Worked Mutants of a Nanobody Against a DUF1902 Domain Protein

The target is a DUF1902 domain-containing protein from Eubacteriales; DUF marks a domain of unknown function. The binder is a nanobody of 120 residues, and both chains are numbered sequentially from their first residue.

Target sequence: MKYVVFSCETADPEQEIGCTYGIYAENLRISDITSIREEAEELAALLNRMEVSPIHFRDVVEDFVEEKSSL

Starting binder sequence: QVQLQESGGGLVQAGGSLRLSCAASGSTSGILLWGWYRQAPGKEREQVAGILTRRYTKYADSVKGRFTISRDNDTVYLQMNSLKPEDTAVYYCAALLFGDVLRSGDYAYWGQGTQVTVSS

The site on the target is mostly helical. Leu46, Met50, Val60 and Phe64 offer greasy surface, while Glu42, Glu51, Asp59, Asp63, Glu66 and Glu67 surround it with negative charge. Arg49 is a positive exception. The starting binder meets this site with all three CDR loops. Structures and binding outcomes alike are computed from a modelled interface, not measured. Each mutant below is compared with the current lead, which at first is the starting binder.

1. Identify the impact of Thr53Leu on the predicted binding strength of this binder. Thr53, in CDR2, touches only the target's Asp63. Predicted binding strength increases by a large margin, and the mutant becomes the current lead. Leu53 still meets Asp63 and now also reaches Phe64 and Glu67. The likely reason is that a larger, nonpolar side chain covers greasy surface that threonine leaves open. Elsewhere, the backbones of binder residues Asp100 and Val101 gain hydrogen bonds to Glu42, while Arg71 loses its salt bridge with Glu67.

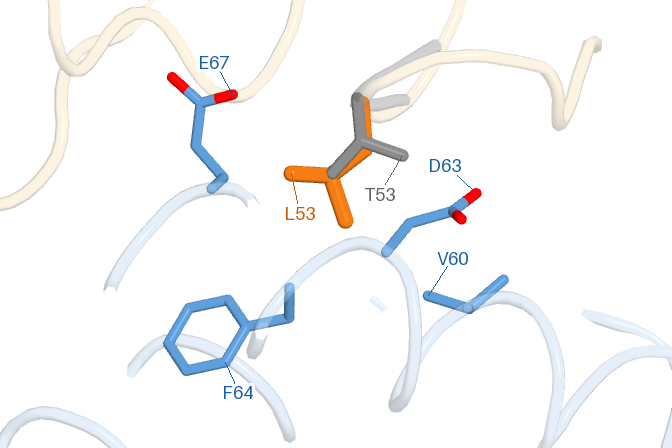
Close-up of Thr53Leu, with the old side chain in gray, the new one in orange and target residues Val60, Asp63, Phe64 and Glu67 in blue. In every panel, a dashed line is a polar contact in that particular model; the discussion ignores those that don't recur across predictions.

2. I'm tempted to drop the mutant combining Leu32Val, Leu53Tyr, Tyr56Met and Gly105Arg. Would that mean missing a better binder? In the current lead, Leu32 lies against Leu46, and Leu53 covers Asp63, Phe64 and Glu67. Tyr56 touches Met50, Val52, His56 and Val60, and its side chain hydrogen-bonds to the backbone of Glu51 and Ser53. Gly105 has no steady contact. No, drop it; predicted binding declines. Tyr53 actually gains Leu46 and Val60, but Met56 gives up Met50 and both hydrogen bonds, which its side chain is poorly suited to replace. That loss may matter most, though four substitutions arrive together and none can be blamed alone.

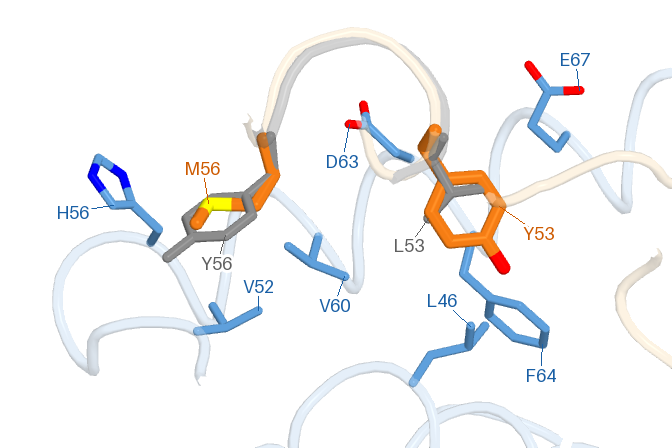
Close-up of Tyr56Met and Leu53Tyr, with target residues Leu46, Val52, His56, Val60, Asp63, Phe64 and Glu67 drawn.

3. Would Leu33Phe make the binder better? Leu33, in CDR1, nestles among Leu46, Arg49 and Met50. Probably not; the mutant looks worse in the prediction, and the lead stands. Phe33 keeps only Met50. The bulkier ring probably fits this spot less well than leucine does. Tyr56 also loses its hydrogen bond to the backbone of Glu51.

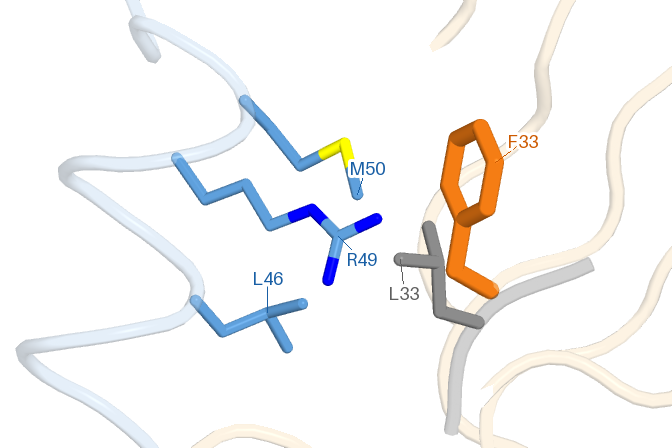
Close-up of Leu33Phe, with target residues Leu46, Arg49 and Met50 drawn.

4. Determine whether predicted binding rises after Gly99Arg. Gly99, in CDR3, contributes a backbone hydrogen bond to Glu42. No, it falls, and steeply, so the lead is unchanged. Arg99 merely grazes Glu42, with no salt bridge despite the opposite charges. The backbone hydrogen bonds from Asp100 and Val101 to the same glutamate vanish too. Perhaps the long side chain disturbs a stretch of loop that works through its backbone.

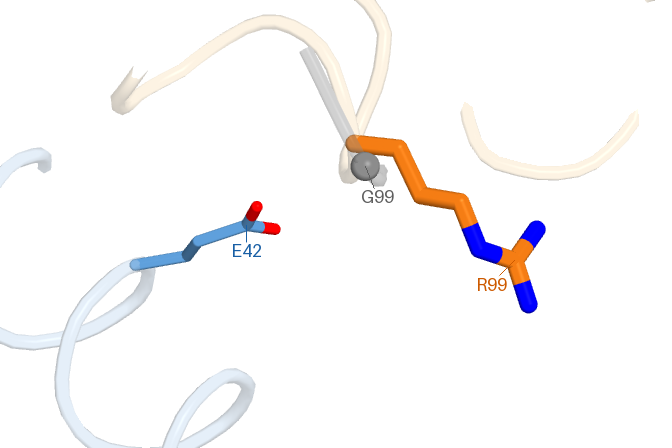
Close-up of Gly99Arg, with target residue Glu42 drawn.

5. Tighter or looser predicted binding after Leu33Trp? The residue replaced is again Leu33, with its contacts to Leu46, Arg49 and Met50. Looser, and the lead holds. Like phenylalanine before it, Trp33 retains Met50 alone. Size again looks like the problem: a large aromatic side chain seems to cover less here than leucine. Leu96 picks up Arg49, but Asp100 loses its backbone hydrogen bond to Glu42.

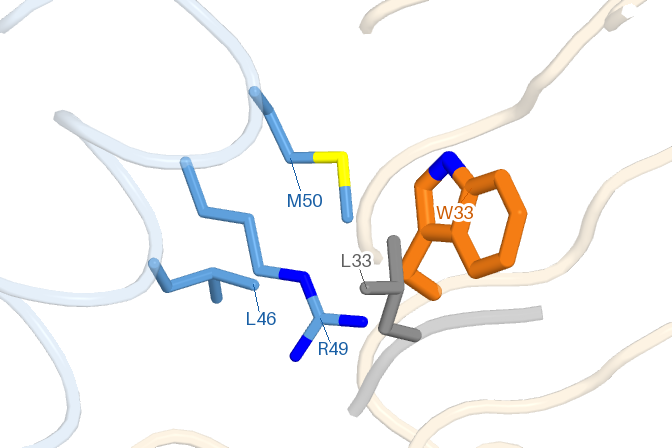
Close-up of Leu33Trp, with target residues Leu46, Arg49 and Met50 drawn.

6. Identify the impact of Val101Gly on the predicted binding strength of this binder. Val101, in CDR3, rests on Glu42 and Leu46 and makes a backbone hydrogen bond to Glu42. Predicted binding strength decreases, and the lead remains. Gly101 keeps the backbone hydrogen bond but loses both side-chain contacts. The likely reason is simple: glycine has no side chain with which to cover Leu46.

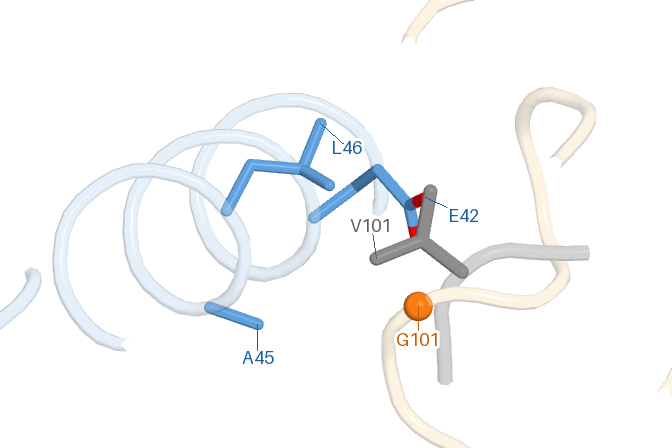
Close-up of Val101Gly, with target residues Glu42, Ala45 and Leu46 drawn.

7. I'm tempted to drop the mutant with Ser29Val, Arg55Tyr, Tyr56Leu and Lys58Tyr. Would that mean missing a better binder? Ser29 only brushes Leu71. Arg55 forms salt bridges with Asp59 and Asp63, and Lys58 forms one with Glu51 while touching Met50. Tyr56 has the contacts and hydrogen bonds described earlier. No, drop it; predicted binding declines sharply. Val29 settles on Leu71 and Tyr55 hydrogen-bonds to Asp59, but Leu56 keeps only Val52 and His56, and the salt bridges at 55 and 58 are gone. Losing two positive charges opposite acidic residues probably hurts, though the substitutions cannot be separated.

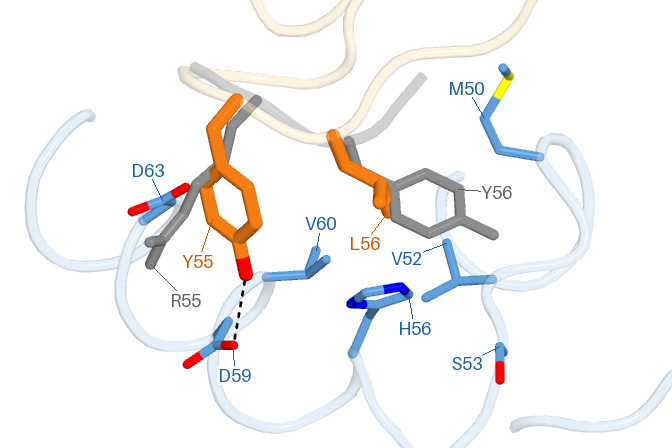
Close-up of Tyr56Leu and Arg55Tyr, with target residues Met50, Val52, Ser53, His56, Asp59, Val60 and Asp63 drawn.

8. Would Gly30Pro make the binder better? Gly30, in CDR1, has only slight contact with Glu67 and Leu71. Probably not; it looks unchanged in the prediction, and the lead stays put. Pro30 does sit more firmly against both residues, and Arg54 gains Glu66. Against that, Tyr56 loses its hydrogen bond to Glu51 and Tyr107 loses Arg49. These gains and losses may offset one another, but the contacts do not settle it.

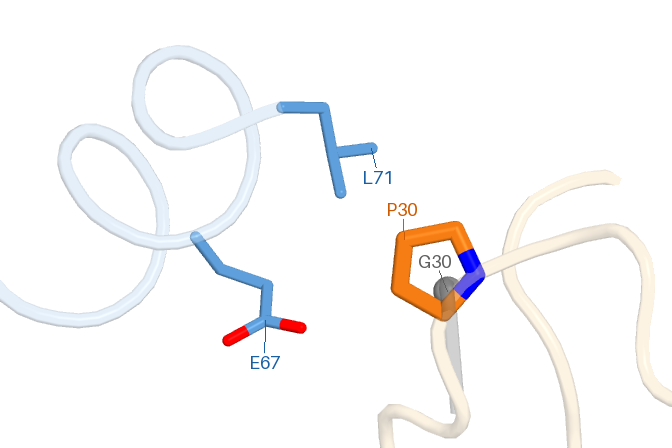
Close-up of Gly30Pro, with target residues Glu67 and Leu71 drawn.

9. Determine whether predicted binding rises after Leu32Ala. Leu32, in CDR1, touches Leu46. Yes, it rises, and this mutant becomes the current lead, carrying Ala32 with Leu53. The smaller Ala32 still reaches Leu46, so leucine's extra bulk seems unnecessary. Arg71 regains its salt bridge with Glu67 and Arg54 meets Glu66. Tyr56 loses the hydrogen bond to Glu51, Asp100 the one to Glu42, and Tyr107 its contact with Arg49, so the contacts alone do not fully explain the gain.

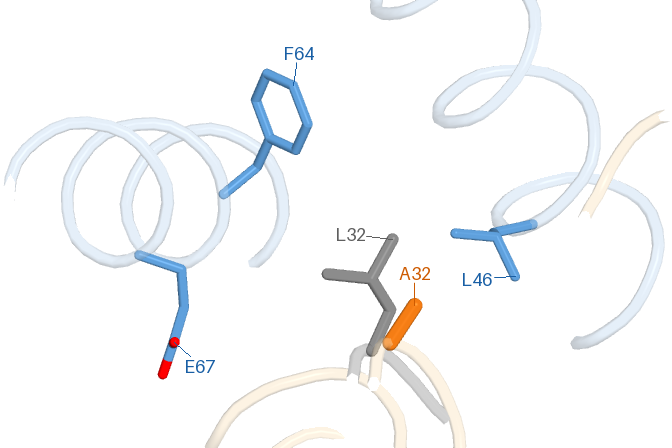
Close-up of Leu32Ala, with target residues Leu46, Phe64 and Glu67 drawn.

10. Tighter or looser predicted binding after Leu52Val, Tyr56Val, Lys58Trp and Phe98Val together? Leu52 covers Leu46, Met50 and Val60. Tyr56 now touches Val52, His56 and Val60 and hydrogen-bonds to the backbone of Ser53. Lys58 has Met50 and its salt bridge with Glu51, and Phe98 lies on Phe64. Looser, so the lead stays. Val52 keeps every contact, but Val56 loses Val52 and the hydrogen bond, Trp58 loses the salt bridge, and Val98 trades Phe64 for Lys68. Tryptophan carries no charge to pair with Glu51, which may contribute, but the set does not isolate a cause.

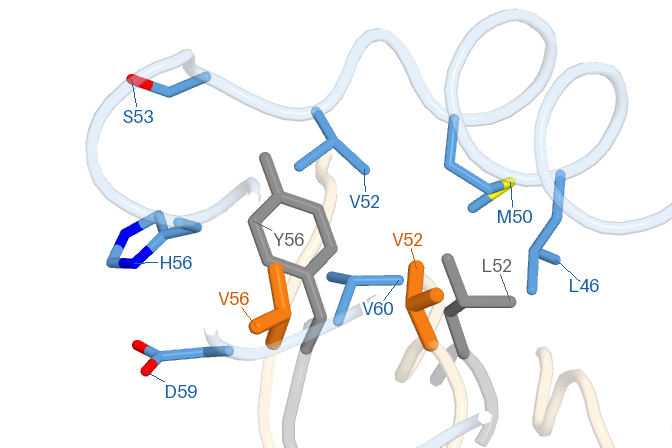
Close-up of Tyr56Val and Leu52Val, with target residues Leu46, Met50, Val52, Ser53, His56, Asp59 and Val60 drawn.

11. Identify the impact of Ser29Arg, Ile51Leu, Tyr56Pro and Leu96Tyr, made together, on predicted binding strength. Ser29, Ile51 and Leu96 have only marginal contacts, with Leu71, with Met50, and with Leu46 and Arg49 respectively; Tyr56 is the well-anchored one. Predicted binding strength decreases greatly, leaving the lead in place. The whole modelled pose shifts. Pro56 has no steady contact, and Leu52 loses Leu46 and Met50, although Tyr96 gains those two. Proline lacks the aromatic ring and hydroxyl of tyrosine, a plausible part of the trouble, but the shared change prevents a firm assignment.

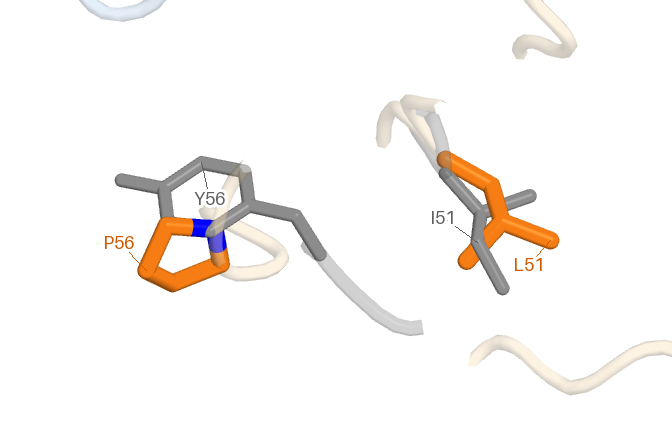
Close-up of Tyr56Pro and Ile51Leu, with the old binder laid onto the new pose and no target residue close enough to be drawn.

12. I'm tempted to drop Tyr107Phe from the panel. Would that mean missing a better binder? Tyr107, late in CDR3, has no steady contact in the current lead. No, it is predicted to bind about the same, and the lead is kept. Phe107 just grazes Arg49. The hydroxyl that separates the two side chains therefore seems to matter little here.

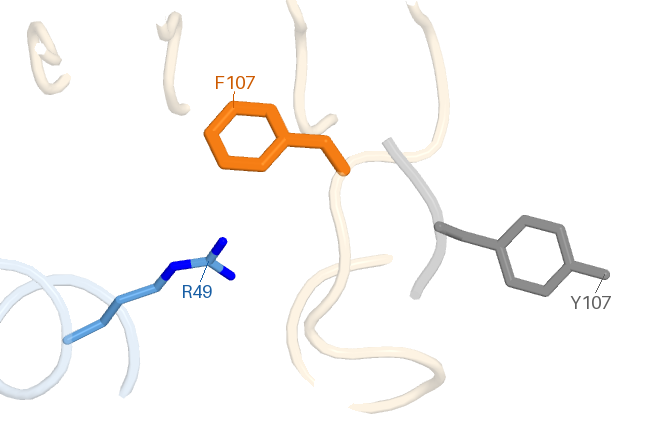
Close-up of Tyr107Phe, with the old binder laid onto the new pose and target residue Arg49 drawn.

13. Would Ala32Val, Leu33Tyr, Arg55Tyr and Leu96Gln together make the binder better? Ala32 touches Leu46; Leu33 holds Leu46, Arg49 and Met50; Arg55 has salt bridges with Asp59, Glu62 and Asp63; Leu96 brushes Leu46 and Arg49. Probably not; it looks far worse in the prediction, and the lead survives. Val32 keeps Leu46 and Gln96 hydrogen-bonds to Arg49, but Tyr33 retains only Met50 and Tyr55 only Asp63. Losing a positive charge amid three acids is a likely handicap, shared with the change at 33.

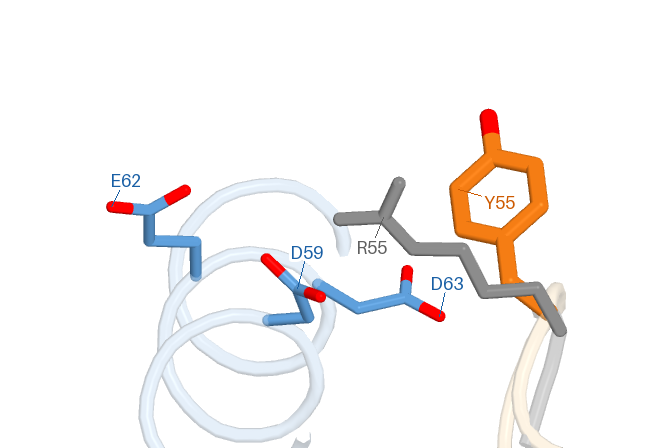
Close-up of Arg55Tyr, with target residues Asp59, Glu62 and Asp63 drawn.

14. Determine whether predicted binding rises after Leu53Ile, Arg54Ala, Asp100Leu and Val101Ile. Leu53 covers Asp63, Phe64 and Glu67. Arg54 touches Asp63 and Glu66, with a salt bridge to the latter. Asp100 grazes Glu42, while Val101 holds Glu42 and Leu46. No, it stays flat, and the lead does not change. Ile53 and Ile101 preserve their predecessors' contacts, as similar nonpolar side chains might. Ala54 loses Glu66, but Leu100 gains a backbone hydrogen bond to Glu42, so one may compensate for the other.

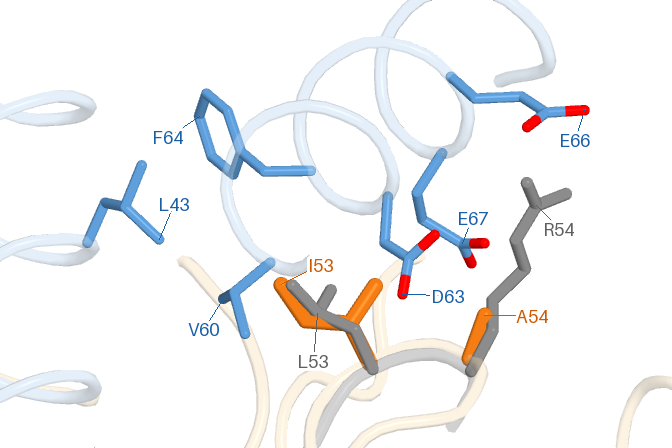
Close-up of Leu53Ile and Arg54Ala, with target residues Leu43, Val60, Asp63, Phe64, Glu66 and Glu67 drawn.

15. Tighter or looser predicted binding after Arg55Ser, Asp100Glu, Val101Ile and Arg103Leu? Arg55 has its three salt bridges, Asp100 its slight touch on Glu42, Val101 its hold on Glu42 and Leu46, and Arg103 nothing steady. Neither, really, so the lead carries on. Ser55 keeps one hydrogen bond to Asp63, Glu100 gains a backbone hydrogen bond to Glu42, and Ile101 matches valine. The lost salt bridges may be offset by gains elsewhere, but this set cannot prove it.

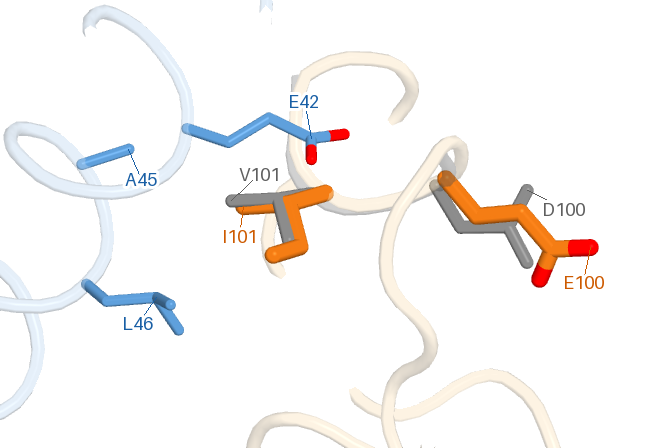
Close-up of Val101Ile and Asp100Glu, with target residues Glu42, Ala45 and Leu46 drawn.

16. Identify the impact of Tyr56Lys on the predicted binding strength of this binder. Tyr56 touches Val52, His56 and Val60 and hydrogen-bonds to the backbone of Ser53. Predicted binding strength decreases drastically, and the lead is retained. The model cannot place this mutant on the target with any assurance, so there are no new contacts to read. A charged, flexible chain is probably a poor stand-in for an aromatic ring beside two valines.

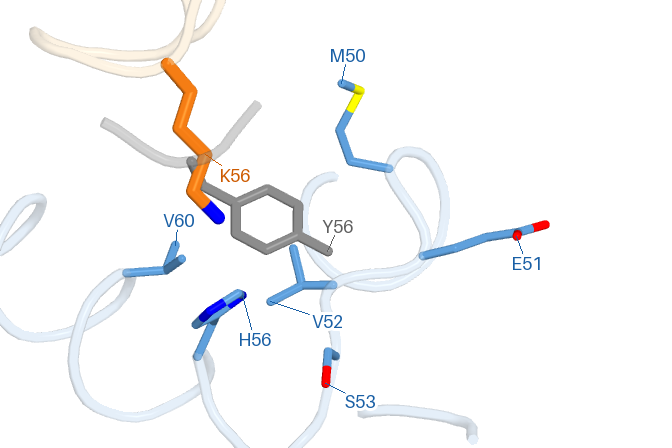
Close-up of Tyr56Lys, with target residues Met50, Glu51, Val52, Ser53, His56 and Val60 drawn.

17. I'm tempted to drop the mutant with Leu33Ile, Arg55Ser, Val101Ile and Gly105Asp. Would that mean missing a better binder? Leu33, Arg55 and Val101 have the contacts already described, and Gly105 has none that is steady. No, drop it; predicted binding declines. Ile33 keeps all three of leucine's contacts, Ser55 hydrogen-bonds to Asp63, and Asp105 skims Arg49. However, the backbone hydrogen bonds from Gly99 and Val101's replacement to Glu42 disappear, which may explain the drop. Arg55Ser and Val101Ile also occur in a set that held level, so they are not obvious culprits by themselves.

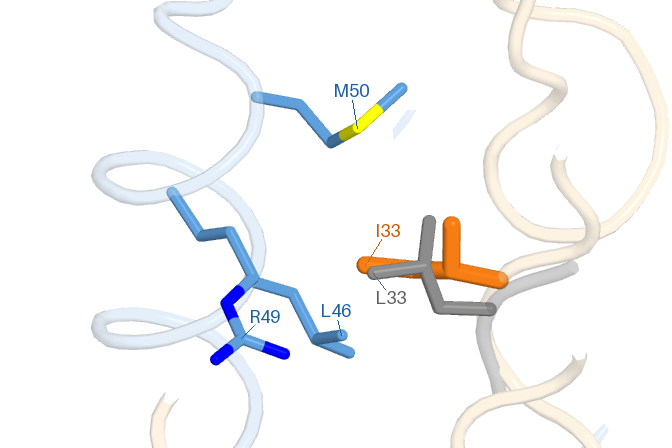
Close-up of Leu33Ile, with target residues Leu46, Arg49 and Met50 drawn.

18. Would Ala32Pro, Asp100Glu, Tyr107Phe and Ala108Asn together make the binder better? Ala32 touches Leu46 and Asp100 grazes Glu42, while Tyr107 and Ala108 have no steady contact. Probably, yes; the prediction improves, and this mutant becomes the current lead. Pro32 keeps Leu46, Glu100 gains a backbone hydrogen bond to Glu42, Phe107 settles on Arg49, and Tyr56 recovers Met50. Asn108 still touches nothing steadily. These added contacts may account for the gain, but no single substitution can claim it; Tyr107Phe alone left binding level.

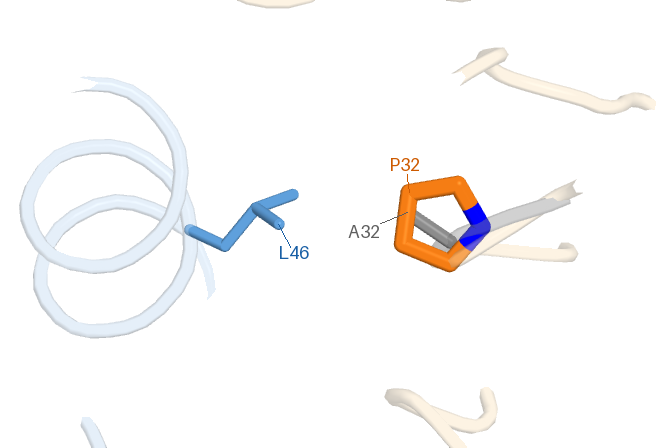
Close-up of Ala32Pro, with target residue Leu46 drawn.

The last lead is the overall best. It differs from the starting binder by Leu32Pro, Thr53Leu, Asp100Glu, Tyr107Phe and Ala108Asn, and is predicted to bind far better, through a confidently modelled interface.

Final binder sequence: QVQLQESGGGLVQAGGSLRLSCAASGSTSGIPLWGWYRQAPGKEREQVAGILLRRYTKYADSVKGRFTISRDNDTVYLQMNSLKPEDTAVYYCAALLFGEVLRSGDFNYWGQGTQVTVSS

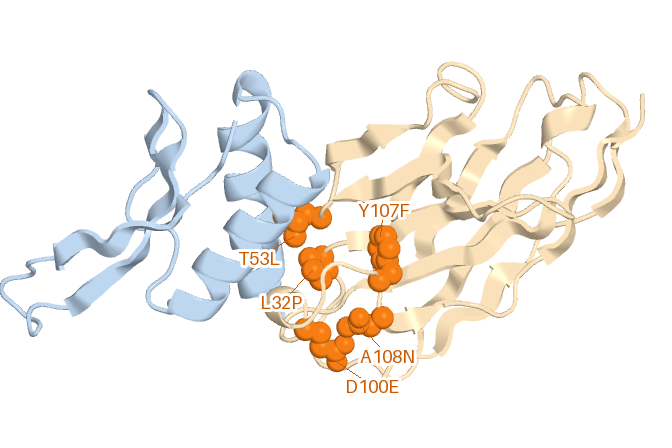
The whole final complex, with the target in pale blue, the binder in pale orange and the side chains that differ from the start as orange spheres.

What does this target want from a binder? The predictions favor a nonpolar side chain at 53, where leucine clearly beats threonine over Phe64; isoleucine appears only in a set that held level. They favor keeping Tyr56: all five replacements sit in weaker mutants, although only lysine was tried alone. Leu33 suits Leu46, Arg49 and Met50, and larger aromatics there are best avoided. Position 32 needs little bulk, since alanine outdoes leucine and proline belongs to the final design.

In CDR3, the predictions favor Gly99 and a nonpolar side chain at 101, with valine or perhaps isoleucine over Leu46, plus backbone hydrogen bonds to Glu42. A bulky charged residue at 99 or a bare glycine at 101 is to be avoided.

Positive charge suits the acidic rim, but with less certainty. Lys58 pairs with Glu51, and its replacements appear only in weaker sets. Arg55 faces three acids; tyrosine there accompanies large losses, yet serine appears once without harm. Arg54 may be dispensable. Whether any of these designs binds in reality remains unknown.